Engineer: A lone tyrosine sits among arginines and aspartates at this site on YbgC, an acyl-CoA thioester hydrolase from Acetobacteraceae.

The target is: MEHKIDFRIYYEDTDAGGVVYHARYLALAERARTEAIRAQGQAASDLLADYGLAFVVRHAAMDYRAPLRLDDIVCVTTRMTELGAASCRLVQDFHRVGADEAGADCGTLDVRLACIRAGDGRAARFPPRWRDLLRALVA

The starting antibody Fv is: VH: QVQLVQSGAEVKKPGASVKVSCKASGYTFTKYNLHWVRQAPGQGLEWMGRIYPSAGSAKYAPRLQDRVTMTRDTSTSTVYMELSSLRSEDTAVYYCARFKIQSKDNYWGQGTTVTVSS VL: DVVMTQSPLSLPVTLGQPASISCKSSQSLENDDVEPMLHWFQQRPGQSPRRLIYKVSNRSSGVPDRFSGSGSGTDFTLKISRVEAEDVGVYYCMQGFYLPDTFGQGTRLEIK

Folding the sequences together gives this model.
């Protein structure tokens, strides 16, 4: 199921030219992924606390199509496109709330995550419960 | 002191529904899953499901998922378990519980007896 | 669902003697990266259950050190080194590795 969350754009998100700094999109996307997991009944810290495992980003590709500015509201959608034993791939879309069709689509992030052992950084399989949780996000 | 206090005993007819409450206190209600476990007379324990109060999201045992709904009210720190289309085999003591894989502590409600009889 | 099979189902024990309860799962409760998600619960007569042991061998708060757990894969054991009168009750294993959580059928511990 696709997950959605809205963020308001604040001064801290913008550059000197008044548009959202390109790296902030990755930060907003990470918050959206964290909330997508929380909506399934797990805090981000539970993977580490319960299993000694963590997510890491292995690849991120961002297309920027329209700018976001101070006081805009952006809706970030999150859906799982691939789910492997130790990795997954998500697509996250940025849509400006209240914009007409021409300005609504602000960009897309294609992100690949890996599950690792926190102690040594080696790849690790998702626990079955976490695989079931992630499967709920499959579009 | 962590406490889970459940609603009182219920007597129901087959085909009816029952809604059991579990009021939590002594901890941050939204940070912990609450589980529902039932025990038929003279029988063992059966896990029914769990709810995450922050999101209100639940996972149910597949055998019960068509008939069970778990909800919460964060303003009263209370979870609810509703079981519909009751049958005689649903006669049991119903427990709410907070237990977590990495926690040394676990907490159980006092149990709620639900009797389903004609 | 993962089937949890306990033995024995009834366990009469003399006070002060050891007791051992076996729990076998129909599937492994671990993999190379994840510790076994096997837990033990005690239900004394007329009381709610409580968890004794989590993740095979970790004692919950207030659990005496005469209780110990061991095992891996599909085979797990709860041991009581010296049975005391307050140990009377029913003991359940539970797996938390696969959904749904599933319990063993229970082992009734009694004093001879």
């Amino acid at each position: 199921m696709e997950h959605k969350i809205d963020f308001r754009i604040y001064y801290e998100d913008t550059d000197a030219g008044g548009v959202v700094y390109h790296a902030r999109y990755l930060a907003l996307a990470e918050r959206a992924r964290t909330e997508a997991i929380r909506a399934q009944g797990q805090a981000a810290s539970d993977l580490l606390a319960d299993y000694g495992l963590a997510f890491v980003v292995r690849h991120a590709a961002m297309d920027y199509r329209a700018p976001l500015r101070l006081d805009d509201i952006v809706c970030v959608t999150t859906r799982m496109t691939e789910l492997g034993a130790a990795s997954c791939r998500l697509v996250q879309d940025f849509h400006r709330v209240g914009a007409d069709e021409a300005g609504a689509d602000c960009g897309t992030l294609d992100v690949r995550l890996a599950c690792i052992r926190a102690g040594d950084g080696r790849a690790a399989r998702f626990p079955p419960r976490w695989r079931d949780l992630l499967r709920a996000l499959v579009a | 002191q962590v406490q889970l206090v459940q609603s009182g005993a219920e007597v129901k007819k087959p085909g009816a529904s029952v809604k059991v409450s579990c009021k939590a206190s002594g901890y941050t209600f939204t940070k912990y899953n609450l589980h529902w476990v039932r025990q038929a007379p003279g029988q063992g324990l059966e896990w029914m499901g769990r709810i995450y109060p922050s999101a209100g999201s639940a996972k149910y045992a597949p055998r019960l998922q068509d008939r069970v709904t778990m909800t919460r009210d964060t303003s009263t720190s209370t979870v609810y378990m509703e079981l519909s289309s009751l049958r005689s085999e649903d006669t049991a003591v119903y427990y709410c519980a907070r237990f977590k894989i990495q926690s040394k502590d676990n907490y159980w409600g006092q149990g709620t007896t639900v009797t389903v009889s004609s | 669902d993962v089937v949890m099979t306990q033995s024995p189902l009834s366990l009469p024990v003399t006070l002060g003697q050891p007791a051992s309860i076996s729990c076998k799962s129909s599937q492994s409760l671990e993999n190379d990266d994840v510790e076994p998600m096997l837990h033990w619960f005690q239900q004394r007569p007329g009381q709610s259950p409580r968890r004794l042991i989590y993740k095979v061998s970790n004692r919950s708060s207030g659990v005496p050190d005469r209780f110990s757990g061991s095992g891996s894969g599909t085979d797990f054991t709860l041991k009581i080194s010296r049975v005391e009168a307050e140990d009377v009750g029913v003991y359940y294993c539970m797996q938390g590795f696969y959904l749904p959580d599933t319990f063993g059928q229970g082992t009734r511990l009694e004093i001879k």

Analyst: All structures and outcomes here are computed, so real binding may differ. Numbering is sequential along each chain; H: and L: mark the antibody's heavy and light chains, and target residues have no prefix.

Engineer: Would isoleucine in place of H:Gln102, with tryptophan in place of L:Gly96, be a gain or a loss for binding?

Analyst: Neither is predicted, so the start remains the baseline. Neither design is placed reliably enough to compare contacts.

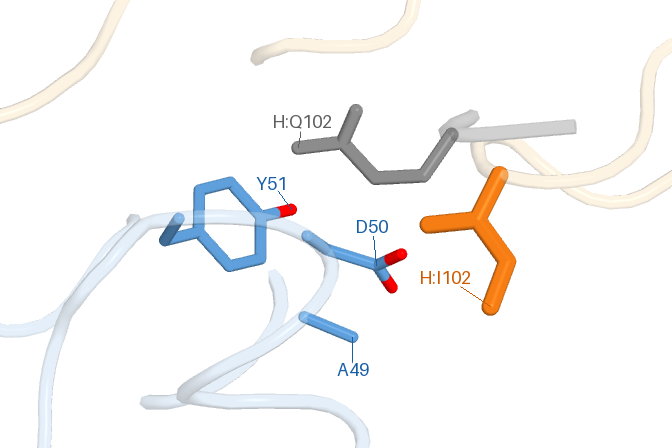
Isoleucine in place of H:Gln102 near Ala49, Asp50 and Tyr51, with the old side chain gray, the new orange and the target blue. Throughout, dashed lines are the polar contacts of just the one model drawn; the text goes by what most predictions agree on, which may be fewer bonds.

Engineer: True or false: aspartate in place of L:Tyr98, with glutamine in place of L:Asp101, weakens binding.

Analyst: True, as predicted. The antibody's position remains uncertain, so contacts cannot explain why.

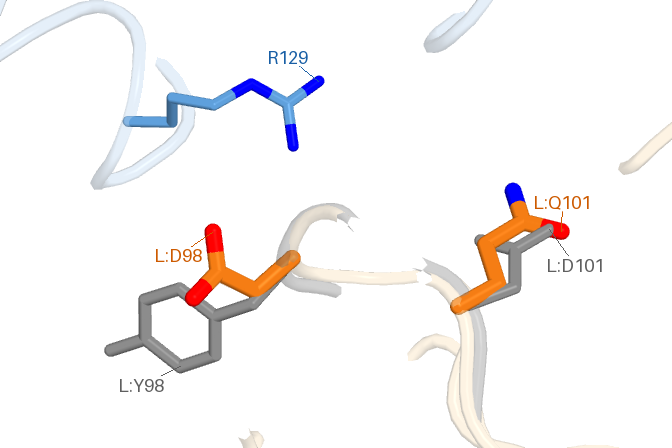
Aspartate in place of L:Tyr98 and glutamine in place of L:Asp101 near Arg129, with the old binder overlaid on the new pose.

Engineer: Is phenylalanine in place of H:Tyr52, with tryptophan in place of L:Phe97, an upgrade or a downgrade?

Analyst: A large predicted upgrade, and the new baseline. A definite pose emerges: H:Phe52 rests against Arg38, Gly41 and Gln42, while L:Trp97 meets Tyr51, Pro127 and Pro128, its backbone hydrogen-bonding to Arg129. A broad indole plausibly suits those rings, but neither mutation can be credited alone.

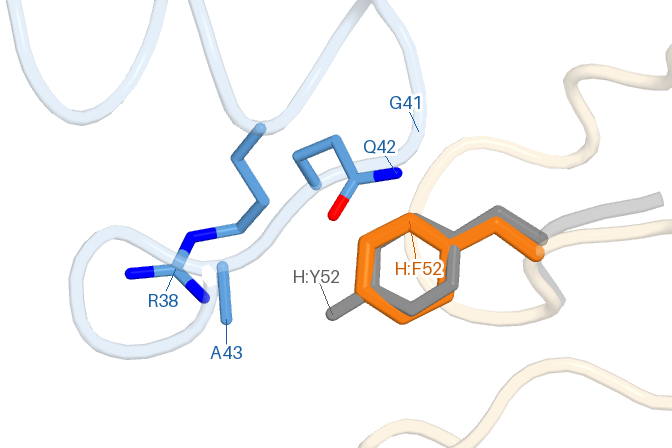
Phenylalanine in place of H:Tyr52 beside Arg38, Gly41 and Gln42.

Engineer: Would isoleucine in place of L:Asp33, with aspartate in place of L:Tyr98, be a gain or a loss?

Analyst: A large predicted loss. In the baseline, L:Asp33 forms a salt bridge with Arg117 and a hydrogen bond to the Arg125 backbone, while L:Tyr98 lies against Pro128. The variant cannot be placed reliably, perhaps for want of that charge pair and ring.

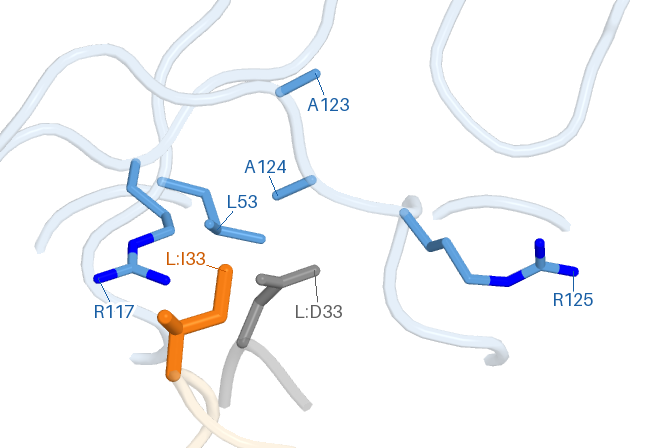
Isoleucine in place of L:Asp33 near Arg117, Ala124 and Arg125.

Engineer: True or false: asparagine in place of H:Gln102 weakens binding.

Analyst: False; predicted binding strengthens, and this becomes the baseline. The shorter amide keeps the hydrogen bond to the Ala49 backbone but leaves Asp50, possibly making room for a new salt bridge there from H:Lys100. H:Ser57 gains a hydrogen bond to the Gly41 backbone, while L:Lys55 loses one to the Asp50 backbone.

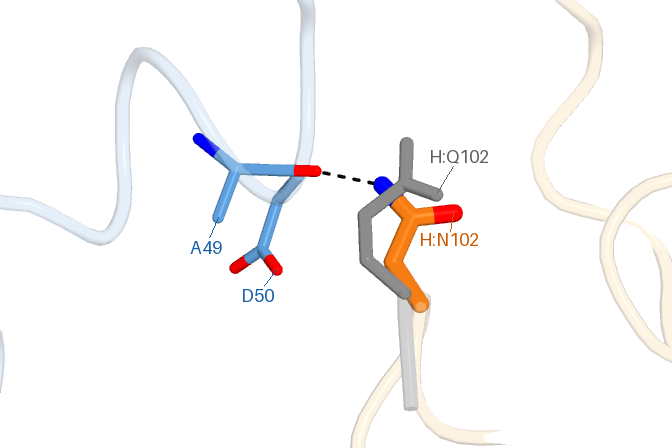
Asparagine in place of H:Gln102 beside Ala49 and Asp50.

Engineer: Is glycine in place of H:Ser57, with leucine in place of L:Asn31, an upgrade or a downgrade?

Analyst: A steep predicted downgrade. Leucine makes fuller contact with Arg125, but glycine, lacking a hydroxyl, loses the hydrogen bonds to the Ala39 and Gly41 backbone. The Asp50 bridge also goes, and H:Arg50 approaches the like-charged Arg129. Together these probably outweigh the gains.

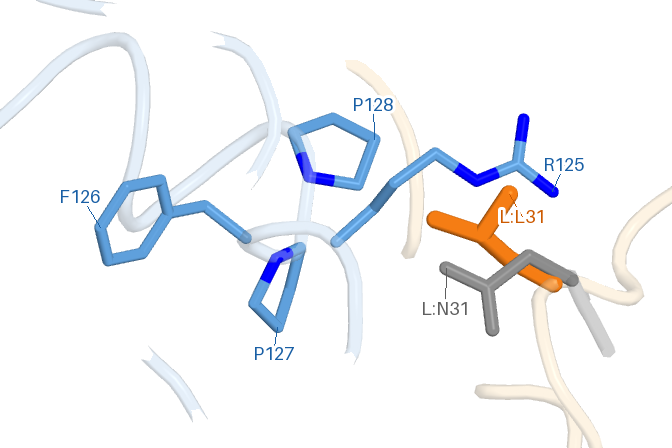
Leucine in place of L:Asn31 near Arg125, Phe126 and Pro127.

Engineer: Would tyrosine in place of H:Phe52, with alanine in place of L:Gly96, be a gain or a loss?

Analyst: A computed loss. Alanine preserves the backbone hydrogen bond to Arg129, and tyrosine trades Gln42 contact for Arg38. The Gly41 hydrogen bond and Asp50 bridge disappear, and either mutation could be responsible.

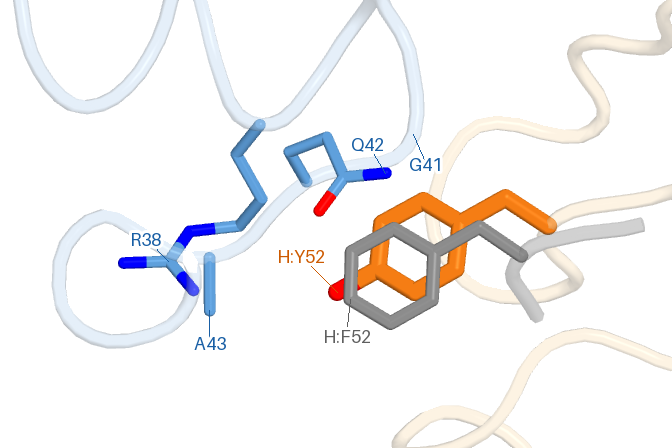
Tyrosine in place of H:Phe52 beside Arg38, Gly41 and Gln42.

Engineer: True or false: methionine in place of H:Phe52, with glycine in place of H:Ser54, weakens binding.

Analyst: True, in the prediction. Methionine still reaches Gly41 and Gln42, but glycine gives up serine's contact with Arg38. The Gly41 hydrogen bond and Asp50 bridge vanish again, which may contribute.

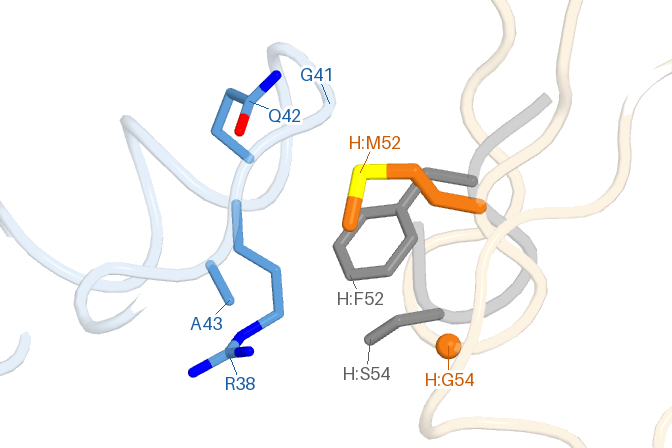
Methionine in place of H:Phe52 and glycine in place of H:Ser54 near Arg38, Gly41 and Gln42.

Engineer: Is glycine in place of H:Ser54, with aspartate in place of L:Asn31, an upgrade or a downgrade?

Analyst: A modelled downgrade. Aspartate only grazes Arg125, as asparagine does, and the same Arg38, Gly41 and Asp50 links go. Both trials share the glycine, which makes it a suspect without isolating it.

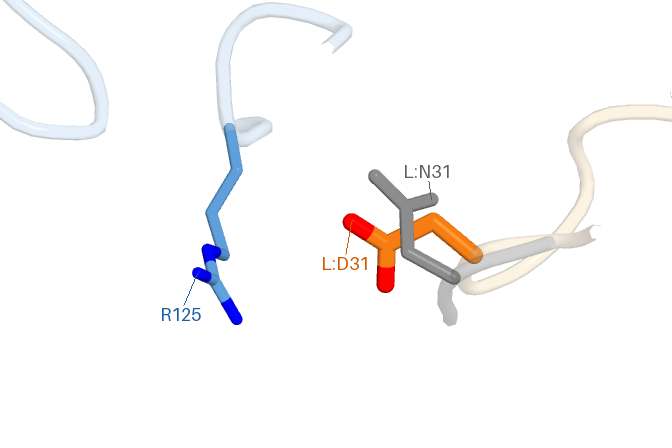
Aspartate in place of L:Asn31 beside Arg125.

Engineer: Would aspartate in place of H:Ser54 be a gain or a loss?

Analyst: Neither; predicted binding barely shifts, and the baseline stays. Aspartate touches Arg38 as serine does, without forming a salt bridge, so its charge seems to add little.

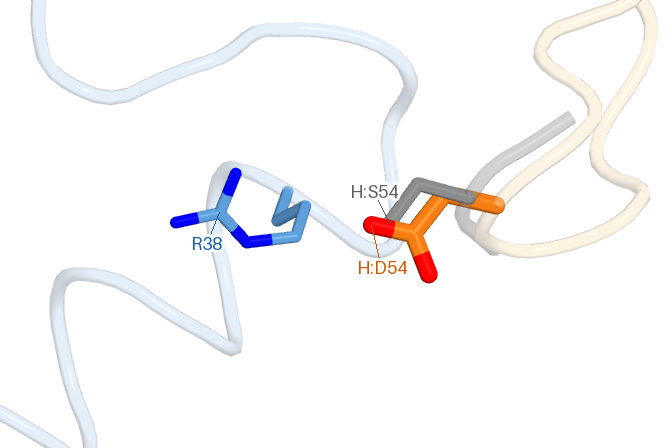
Aspartate in place of H:Ser54 beside Arg38.

Engineer: True or false: serine in place of L:Lys55 weakens binding.

Analyst: True; predicted binding falls sharply, and the pose becomes uncertain. Lysine only brushes Asp50, too little to explain this, though its positive charge may complement that acidic patch.

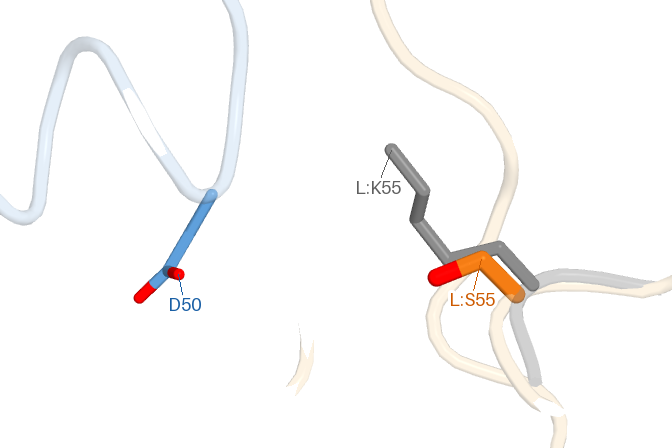
Serine in place of L:Lys55 near Asp50, overlaid on the baseline pose.

Engineer: Is lysine in place of H:Asn102, with glutamine in place of L:Tyr98, an upgrade or a downgrade?

Analyst: A large predicted downgrade. Lysine gains a salt bridge with Asp46 but drops the Ala49 hydrogen bond, and H:Lys100 loses its Asp50 bridge. Glutamine forfeits the Pro128 contact and the backbone bond to Arg129. The new charge pair apparently cannot compensate.

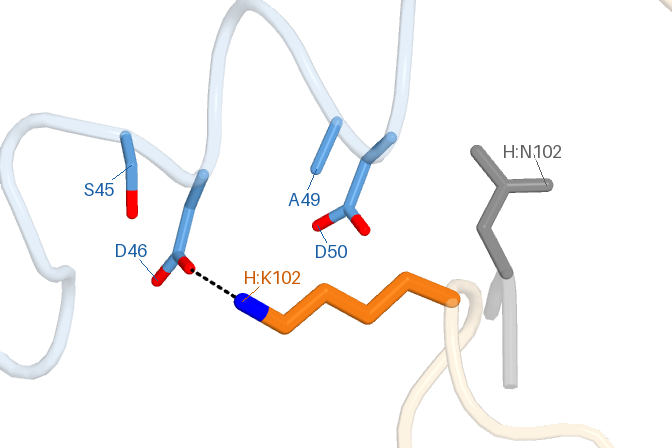
Lysine in place of H:Asn102 near Asp46, Ala49 and Asp50.

Engineer: Would arginine in place of H:Lys100, with isoleucine in place of L:Met37, be a gain or a loss?

Analyst: A predicted gain, and both join the baseline. Arginine keeps the bridges to Asp46 and Asp50, and isoleucine stays against Tyr51. H:Ile101 now meets Tyr51, H:Asn102 meets Asp50 and H:Ala55 meets Arg38, although some light-chain contacts lapse. The pair may seat the heavy chain more snugly.

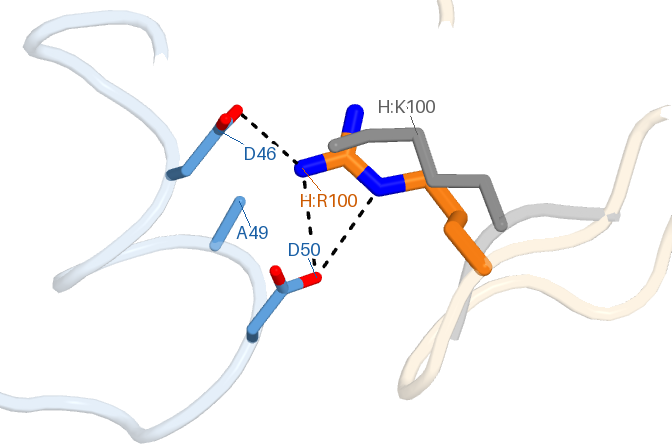
Arginine in place of H:Lys100 near Asp46, Ala49 and Asp50.

Engineer: True or false: histidine in place of H:Arg100, with leucine in place of L:Trp97, weakens binding.

Analyst: True; expected binding is far weaker, with no dependable placement. Histidine, shorter and mostly neutral, probably cannot bridge Asp46 and Asp50, and leucine offers Pro127 and Pro128 less surface.

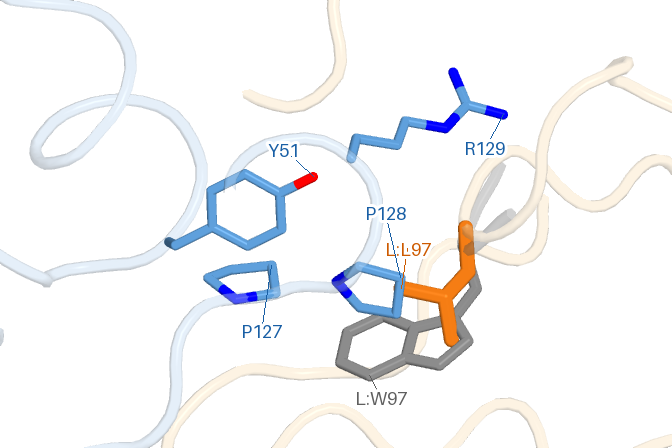
Leucine in place of L:Trp97 near Tyr51, Pro127 and Pro128, overlaid on the baseline pose.

Engineer: Which design ranks best overall?

Analyst: The one carrying H:Phe52, H:Arg100, H:Asn102, L:Ile37 and L:Trp97. Its interface is confidently modelled, and its predicted binding far exceeds the start's.

Its sequence is: VH: QVQLVQSGAEVKKPGASVKVSCKASGYTFTKYNLHWVRQAPGQGLEWMGRIFPSAGSAKYAPRLQDRVTMTRDTSTSTVYMELSSLRSEDTAVYYCARFRINSKDNYWGQGTTVTVSS VL: DVVMTQSPLSLPVTLGQPASISCKSSQSLENDDVEPILHWFQQRPGQSPRRLIYKVSNRSSGVPDRFSGSGSGTDFTLKISRVEAEDVGVYYCMQGWYLPDTFGQGTRLEIK

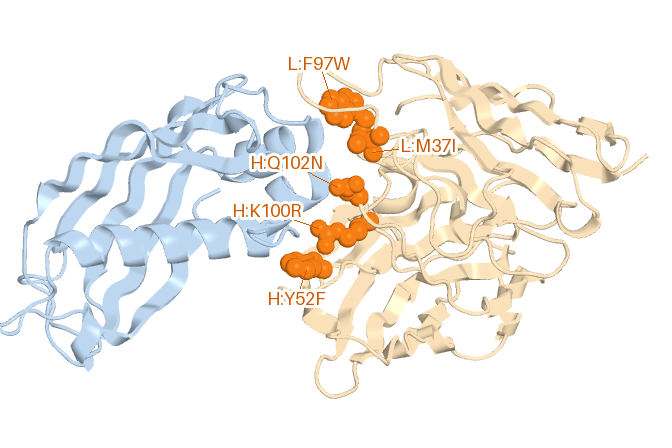
The final complex, with the target pale blue, the binder pale orange and side chains differing from the start as orange spheres.

Engineer: What does this target want from a binder?

Analyst: The predictions favor matched charges: H:Arg100 at Asp46 and Asp50, and L:Asp32, L:Asp33 and L:Asp101 facing Arg125, Arg117 and Arg129 respectively. They favor aromatic rings, with H:Phe52 over Gly41 and Gln42, and L:Trp97 and L:Tyr98 at the prolines, plus aliphatic H:Ile101, L:Val34 and L:Ile37 around Tyr51. Small polar H:Ser57 and H:Asn102 bond to the target's backbone.

They disfavor serine in place of L:Lys55, despite that lysine's faint contact. They also argue against glycine in place of H:Ser54 or H:Ser57, and against removing the interface's rings or charge pairs, though that evidence comes from paired mutations.